Researcher: The target is a KTSC domain-containing protein from Alphaproteobacteria.

Target sequence: MPSSVIRFVRYAPATRELKVTFVSGRLYVYEDVPPEVAAAFKAARSKGTFFNQEIRDRYVYRDITHEYAG

Starting antibody Fv, with heavy (HC) and light (LC) chains each numbered sequentially: VH: QVQLVQSGAEVKKPGSSVKVSCKASGYTFTSYSIHWVRQAPGQGLEWMGVIYLLSGLADYNQRFKGRVTITADESTSTAYMELSSLRSEDTAVYYCARELGYDSPLDYWGQGTLVTVSS VL: DIVMTQTPLSLSVTPGQPASISCRSSRSVLNGYGNTSLHWYLQKPGQSPQLLIYKISNRYIGVPDRFSGSGSGTDFTLKISRVEAEDVGVYYCSQKLAAKFTFGQGTKLEIK

Folding the sequences together gives this model.
């Protein structure tokens, strides 16, 4: 499992894609994430706790680390 | 001690609705999701849906979409499952159960609530 | 959806003898994080289901060591080395993938 320490979170409402960047350098895109879930995630007191409880197992995802030049 | 205590048995007519409560105690309510699982007489277990307590948002088994609503009240540490447009096939024991989130089992279950749907 | 198939559906065992229950998934239940959320529950007569084994082979607290779980891929097994009267009930395997739980049909264990 990549580190649950999150560097940043971005959400694309048009595609309903939630991008999560980990301190490990991994970048995952979670698919079909409702905007209200994304908003709750961004507002969460602990993003790591929210991710583990409400994102990690909930949505289909892709590892897109290879698509970024850095 | 972790407990999930459900509301009592109900007898309902076809076409009506039922709302079952599940009161949690002995742990931090928002640290676990609450799932609903039903069991028709003599049958196996069927997952209905889940509510995530940090967001208050729910996911549903597609088979029940449109008839089931799962909610929670953090101030009373209580989750609810409401099933509408009841049919005789909805006669079952309805369980709540908690889960820590990822890769976790359903580690504590409520005692179950029998809902009988008959004319 | 993933179908979980248990065999046998019914098992009658003399006390002290071993028992083995198979659970097969219609496709791999290994998630993209490298974990398999394959769990076993026992429902004793008149009771709620209770957790026995989680993540294939981990015994839940208070579960006797005569219970063991194993498997990989799509093929998983629960074993009871010496069946006791208190083990009577229905055993369910389950999987979880993308938030959805799916249960096997159950295996009823009875004492001869």
């Amino acid at each position: 499992m990549p580190s649950s320490v999150i560097r940043f979170v971005r959400y694309a409402p048009a595609t309903r894609e939630l991008k999560v960047t980990f301190v490990s350098g991994r970048l995952y895109v979670y698919e079909d994430v409702p905007p209200e879930v994304a908003a709750a995630f961004k507002a969460a007191r602990s993003k790591g706790t929210f991710f583990n409880q409400e994102i990690r197992d909930r949505y289909v995802y892709r590892d897109i680390t290879h698509e970024y030049a850095g | 001690q972790v407990q999930l205590v459900q509301s009592g048995a109900e007898v309902k007519k076809p076409g009506s609705s039922v709302k079952v409560s599940c009161k949690a105690s002995g742990y931090t309510f928002t640290s676990y999701s609450i799932h609903w699982v039903r069991q028709a007489p003599g049958q196996g277990l069927e997952w209905m849906g889940v509510i995530y307590l940090l967001s208050g948002l729910a996911d549903y088994n597609q088979r029940f979409k449109g008839r089931v609503t799962i909610t929670a009240d953090e101030s009373t540490s209580t989750a609810y499952m409401e099933l509408s447009s009841l049919r005789s096939e909805d006669t079952a024991v309805y369980y709540c159960a908690r889960e820590l989130g990822y890769d976790s089992p359903l580690d504590y279950w409520g005692q179950g609530t029998l809902v009988t749907v008959s004319s | 959806d993933i179908v979980m198939t248990q065999t046998p559906l019914s098992l009658s065992v003399t006390p002290g003898q071993p028992a083995s229950i198979s659970c097969r998934s219609s496709r791999s239940v290994l998630n993209g994080y490298g974990n398999t959320s394959l769990h076993w529950y026992l429902q004793k007569p008149g009771q709620s289901p209770q957790l026995l084994i989680y993540k294939i082979s981990n015994r839940y607290i208070g579960v006797p060591d005569r219970f063991s779980g194993s498997g990989s891929g799509t093929d998983f097994t629960l074993k009871i080395s010496r069946v006791e009267a208190e083990d009577v009930g229905v055993y369910y395997c389950s999987q979880k993938l993308a938030a959805k739980f799916t249960f096997g049909q159950g295996t009823k264990l009875e004492i001869k």

Modeller: All structures here are computed, and every verdict on binding comes from a prediction of the interface rather than a measurement.

Researcher: What does HC Y102F with LC Y33F/A98S do?

Modeller: The predicted effect is negative. In the parent, HC Y102 in CDR-H3 rests against target N52 and R56, while LC Y33 in CDR-L1 hydrogen-bonds to target Y30 and the R56 backbone. LC A98 only grazes the target. Both tyrosines lose their hydroxyls, but the variant has no reliable pose, and no single edit can be blamed.

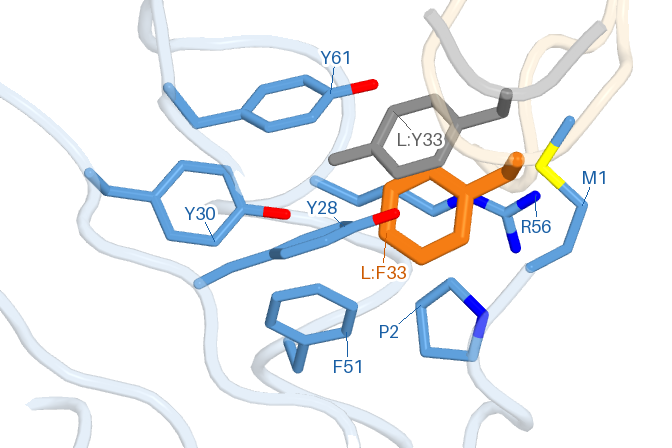
LC Y33F near target Y30, R56 and Y61, with the old side chain gray, the new one orange and target residues blue. Here and below, any dashes link polar atoms that lie close in one sampled model; the text counts only contacts that most of the models share.

Researcher: And HC A58L, in CDR-H2?

Modeller: It is expected to reduce affinity sharply. The alanine hardly reaches target R58, and the leucine version cannot be placed with confidence. So slight a contact does not explain the loss, though the extra bulk may disturb the loop.

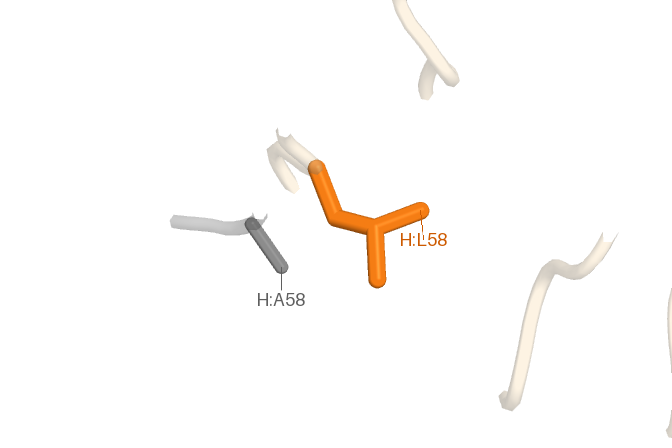
HC A58L, with no target residue near enough to be drawn.

Researcher: How about HC S55D with LC N31L?

Modeller: The predicted effect is strongly negative. HC S55 lies against target F50 and hydrogen-bonds to E54 through both backbone and side chain, whereas LC N31 has no steady contact. Aspartate would put a negative charge beside that glutamate. Repulsion is plausible, but there are two edits and no dependable pose.

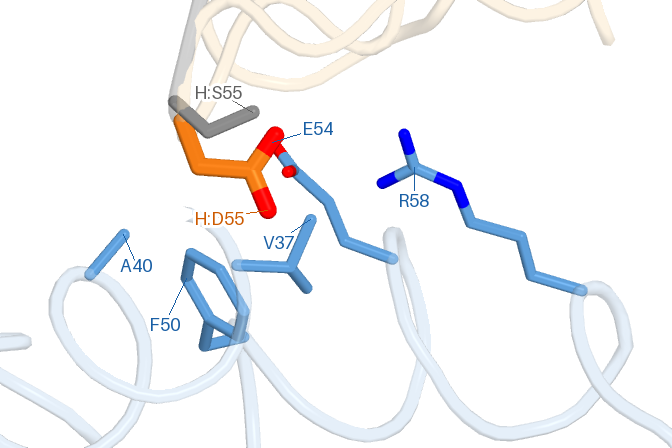
HC S55D laid onto the parent's pose, near target F50, E54 and R58.

Researcher: What happens with HC L54F/S55G/L100F?

Modeller: Expected affinity falls steeply, and no clear binding mode emerges. HC L54 normally nestles against target T49, F50 and Q53, where a rigid ring may fit poorly. Glycine removes the serine hydroxyl that bonds to target E54, and HC L100 has no regular contact to lose. Their shares in the loss cannot be separated.

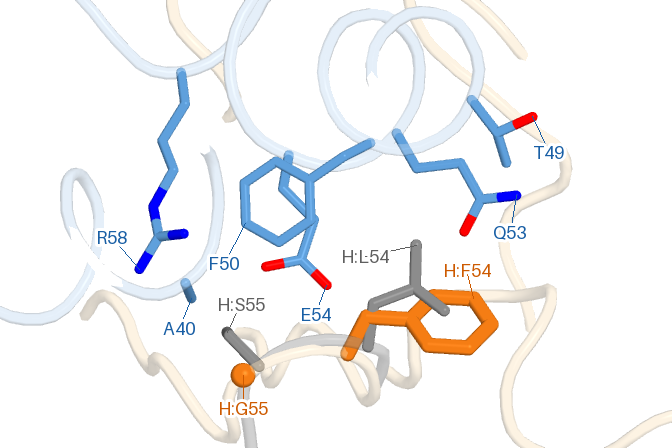
HC L54F/S55G laid onto the parent's pose, near target T49, F50, Q53 and E54.

Researcher: And LC A99W, in CDR-L3?

Modeller: That is expected to reduce affinity. The alanine sits against target R58, close enough for a backbone-to-backbone hydrogen bond with D57. Tryptophan leaves the pose uncertain, perhaps because so close an approach has no room for it.

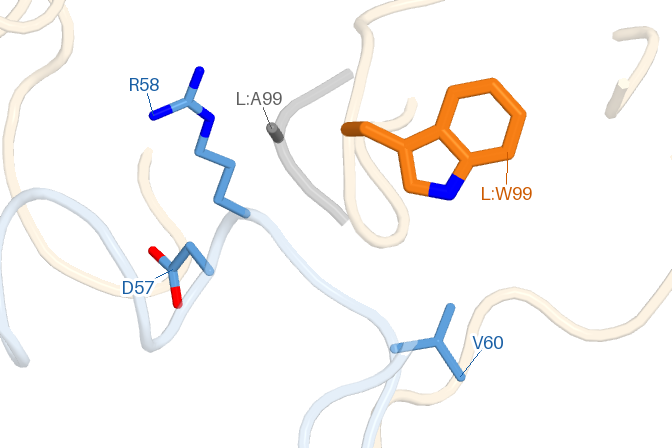
LC A99W near target D57, R58 and V60.

Researcher: What about HC Y102H?

Modeller: The predicted effect is about neutral, so the parent stays. Histidine keeps the contact with target N52, gives up packing on R56 and gains a backbone hydrogen bond to D57. LC Y33 also reaches target P2. The smaller polar ring seems to make an even trade.

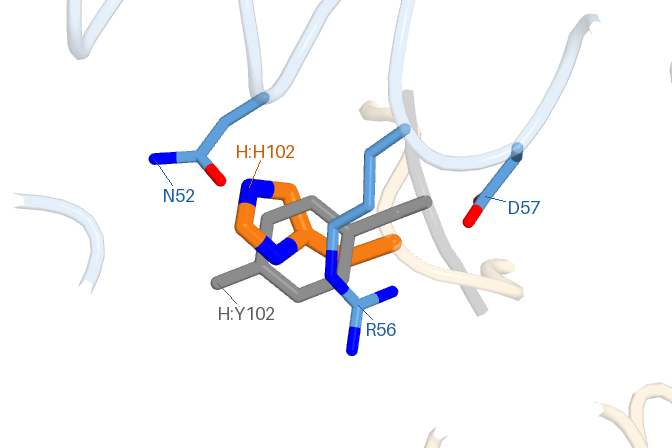
HC Y102H near target N52, R56 and D57.

Researcher: How does HC L54I with LC A98L fare?

Modeller: The pair is expected to enhance affinity and becomes the parent. Isoleucine preserves the packing on target T49, F50 and Q53 and the backbone bond to E54. Where LC A98 only brushed target D57 and R58, leucine reaches Y59 and V60, whose greasy surfaces suit it. That may outweigh the loss of HC D103's salt bridge to target R56, though neither edit is isolated.

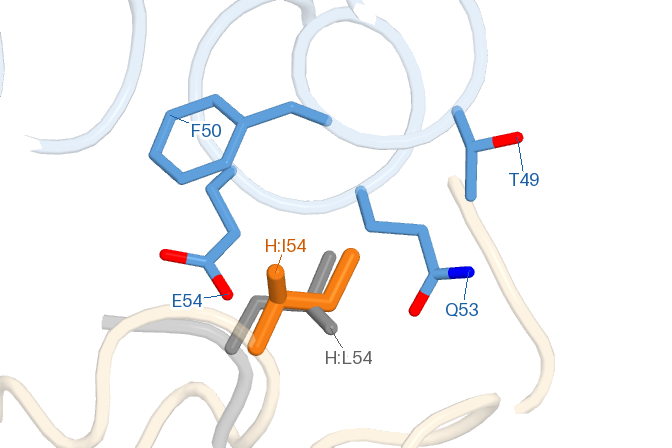
HC L54I near target T49, F50, Q53 and E54.

Researcher: What does HC S31Y/S55G do?

Modeller: Its predicted effect is heavily negative, with no trustworthy pose. HC S31 in CDR-H1 just skims target Q53, and tyrosine adds considerable bulk there. Glycine again removes the hydroxyl bond to target E54. Both designs containing HC S55G fare badly, which casts suspicion on it without isolating it.

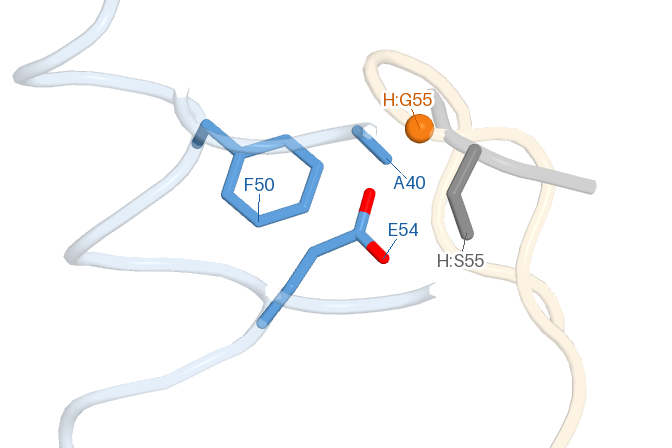
HC S55G near target A40, F50 and E54.

Researcher: And HC Y102F alone?

Modeller: It is expected to reduce affinity. Tyrosine lies against target N52, R56 and D57, while phenylalanine keeps only R56 of these and picks up M1. Neighbouring HC D103 loses its backbone bond to target D57. Without the hydroxyl, the ring appears to settle differently on this polar patch.

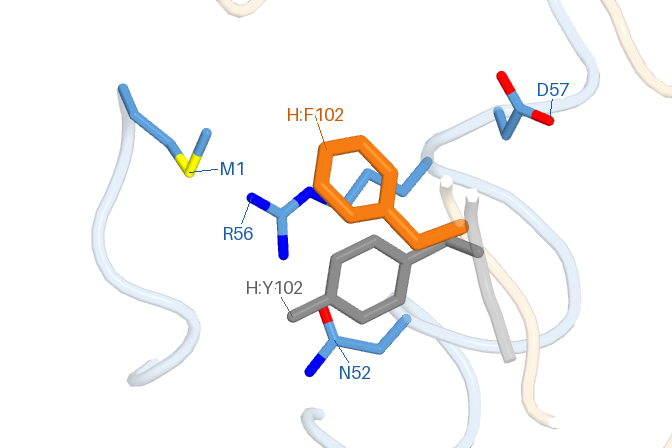
HC Y102F near target M1, N52, R56 and D57.

Researcher: What if HC Y102F comes with LC L98A?

Modeller: The predicted effect is negative. Here phenylalanine touches target N52 and R56 and bonds to D57 through its backbone, and HC D103 regains its salt bridge to R56. However, alanine gives up the packing on target Y59 and V60, and LC A99 loses its hold on D57 and R58. Since HC Y102F is unfavorable alone, this does not establish the leucine's worth.

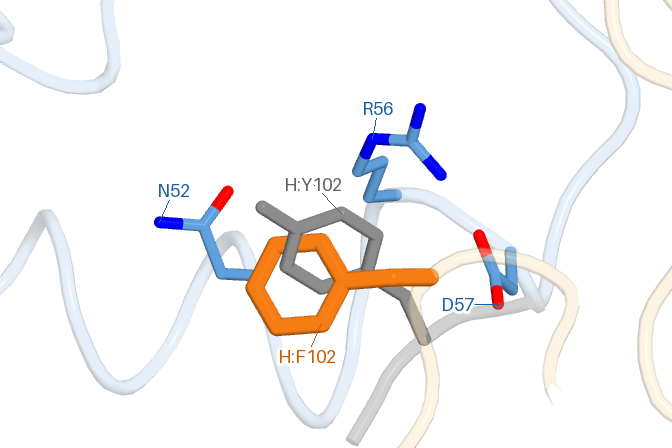
HC Y102F near target N52, R56 and D57.

Researcher: And HC Y102F with LC G32Q/F101Y?

Modeller: This combination is expected to enhance affinity, and all three edits carry forward. LC G32 offers target Y61 only a backbone hydrogen bond. Glutamine keeps it, lies along Y61 and bonds to that residue's backbone with its amide. Phenylalanine at HC 102 touches target M1, R56 and D57, while neither residue at LC 101 makes steady contact. Given the result for HC Y102F alone, I infer that the LC edits supply the gain, most plausibly through glutamine.

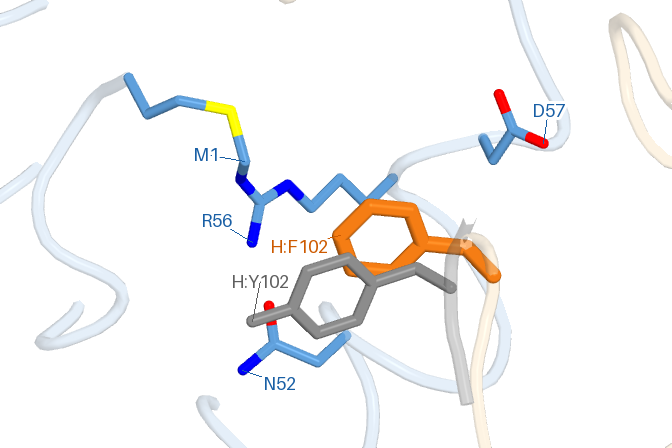
HC Y102F, shown with target M1, N52, R56 and D57.

Researcher: What about HC S55F?

Modeller: A large drop in affinity is expected, and the pose becomes unreliable. Phenylalanine cannot replace serine's side-chain bond to target E54, and it may crowd F50. This single edit, together with the aspartate and glycine designs, suggests that the site needs a small hydrogen-bond donor.

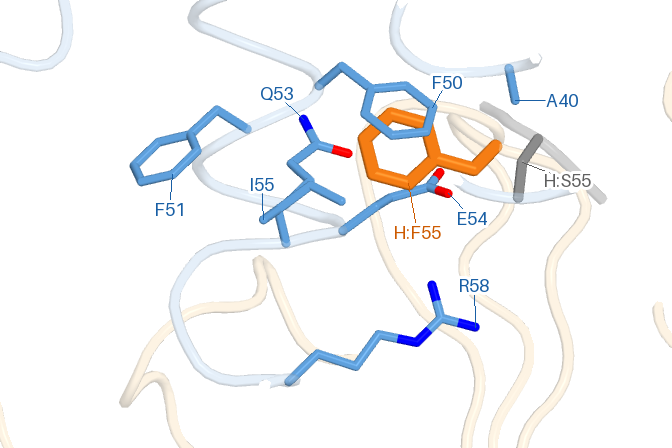
HC S55F laid onto the parent's pose, near target F50, Q53, E54 and R58.

Researcher: And LC Y33S?

Modeller: Predicted affinity is essentially unchanged, and the parent keeps tyrosine. Its ring covers target P2, R56 and Y61, with hydrogen bonds to Y30 and the R56 backbone. Serine swaps these for a bond to target D57. LC L98 also gains contact with target R58, while LC A99 loses its backbone bond to D57. Despite its extensive contacts, the tyrosine appears replaceable.

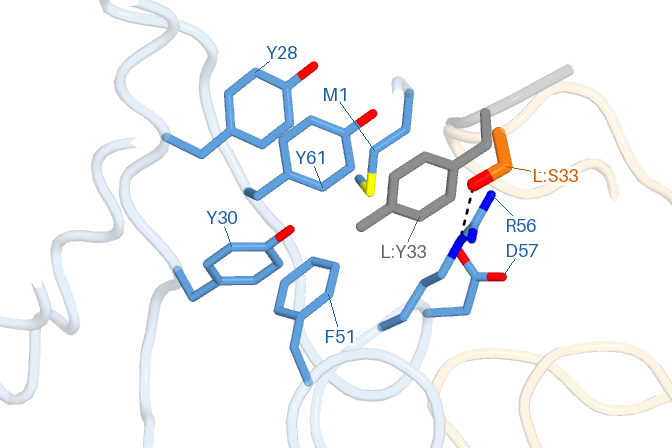
LC Y33S near target Y30, R56, D57 and Y61.

Researcher: How does HC I54V/F102S come out?

Modeller: The predicted effect is markedly negative. The shorter valine retains only target F50, losing T49, Q53 and the backbone bond to E54. Serine bonds to the backbone of target N52 and still touches R56, but loses M1 and D57. HC T30 and S31 gain backbone bonds to target Q53, yet these apparently cannot repay the lost packing. Either edit could be responsible.

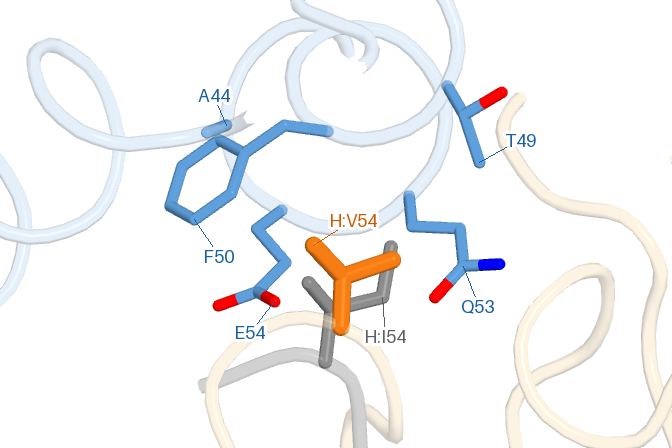
HC I54V near target T49, F50, Q53 and E54.

Researcher: What does HC E99K do, in CDR-H3?

Modeller: It is expected to enhance affinity and joins the parent. The glutamate has no steady contact, and in the starting design it sits near the like charge of target D57. Lysine forms a salt bridge with that aspartate, the likely source of the gain. HC S31 and D103 also gain backbone bonds to target Q53 and D57 respectively, although LC A99 lets go of D57 and R58.

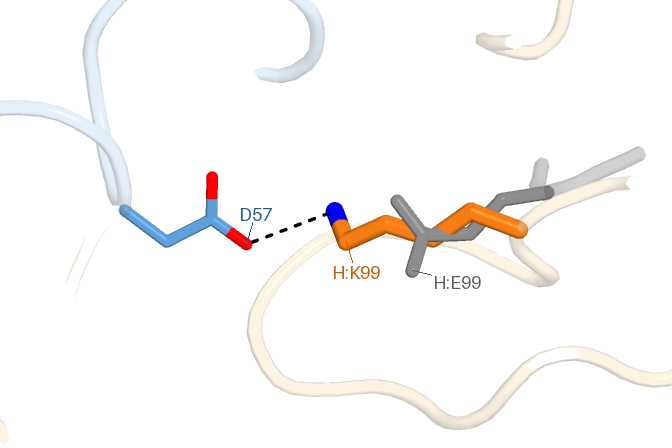
HC E99K beside target D57.

Researcher: And HC Y52L, in CDR-H2?

Modeller: The predicted effect is strongly negative. Leucine touches target E54 and R58 just as tyrosine does, but CDR-H3 suffers: HC K99 loses its salt bridge and HC D103 its backbone bond to target D57, while HC F102 leaves N52. Some contacts appear elsewhere, including LC A99's backbone bond to target D57. The flat ring may be needed to set how the whole antibody sits.

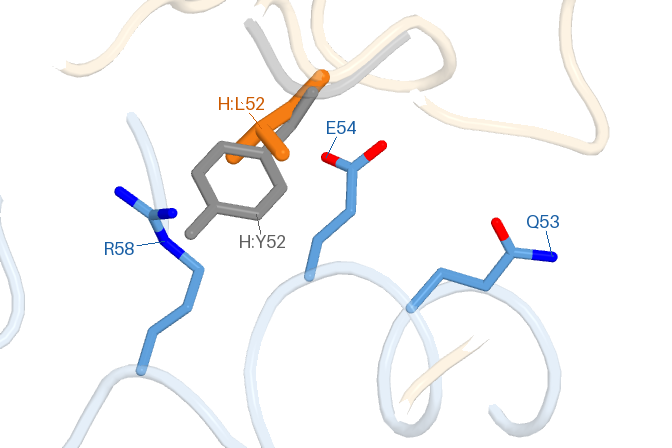
HC Y52L near target Q53, E54 and R58.

Researcher: Which design is best overall?

Modeller: The one carrying HC L54I/E99K/Y102F and LC G32Q/A98L/F101Y. Its modelled interface is confident, and its predicted effect relative to the start is strongly positive.

Its sequence is: VH: QVQLVQSGAEVKKPGSSVKVSCKASGYTFTSYSIHWVRQAPGQGLEWMGVIYLISGLADYNQRFKGRVTITADESTSTAYMELSSLRSEDTAVYYCARKLGFDSPLDYWGQGTLVTVSS VL: DIVMTQTPLSLSVTPGQPASISCRSSRSVLNQYGNTSLHWYLQKPGQSPQLLIYKISNRYIGVPDRFSGSGSGTDFTLKISRVEAEDVGVYYCSQKLLAKYTFGQGTKLEIK

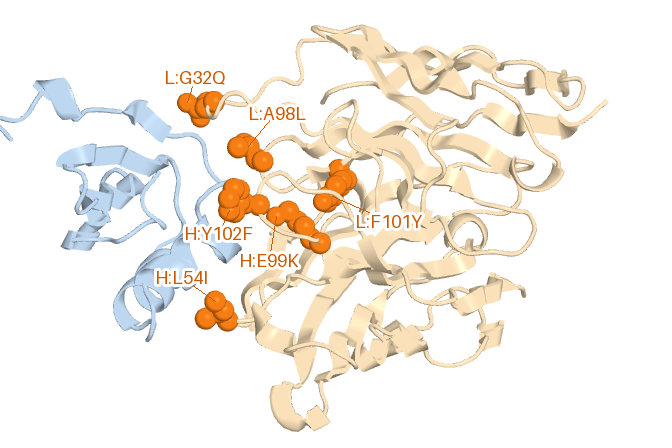
The whole final complex, with the target pale blue, the binder pale orange and side chains that differ from the start as orange spheres.

Researcher: So what does this target want from a binder?

Modeller: The predictions favor a close CDR-H2 fit around target T49, F50, Q53 and E54, with leucine or isoleucine at HC 54, serine at HC 55 and tyrosine at HC 52. Target D57 favors positive partners, here HC K99 and LC K96, while target R58 pairs with HC D59.

The favored designs also offer a hydrophobic side chain at LC 98 for target Y59 and V60, and glutamine at LC 32 for Y61, though both arrive alongside other edits. HC 102 does best with a ring, the preferred one depending on context, and LC 33 accepts tyrosine or serine.

The predictions argue against bulk at HC 55, HC 58 or LC 99, replacing the ring at HC 52 with leucine, and an acid at HC 99. Less certainly, they disfavor glycine or aspartate at HC 55 and shrinking HC 54 and 102 together.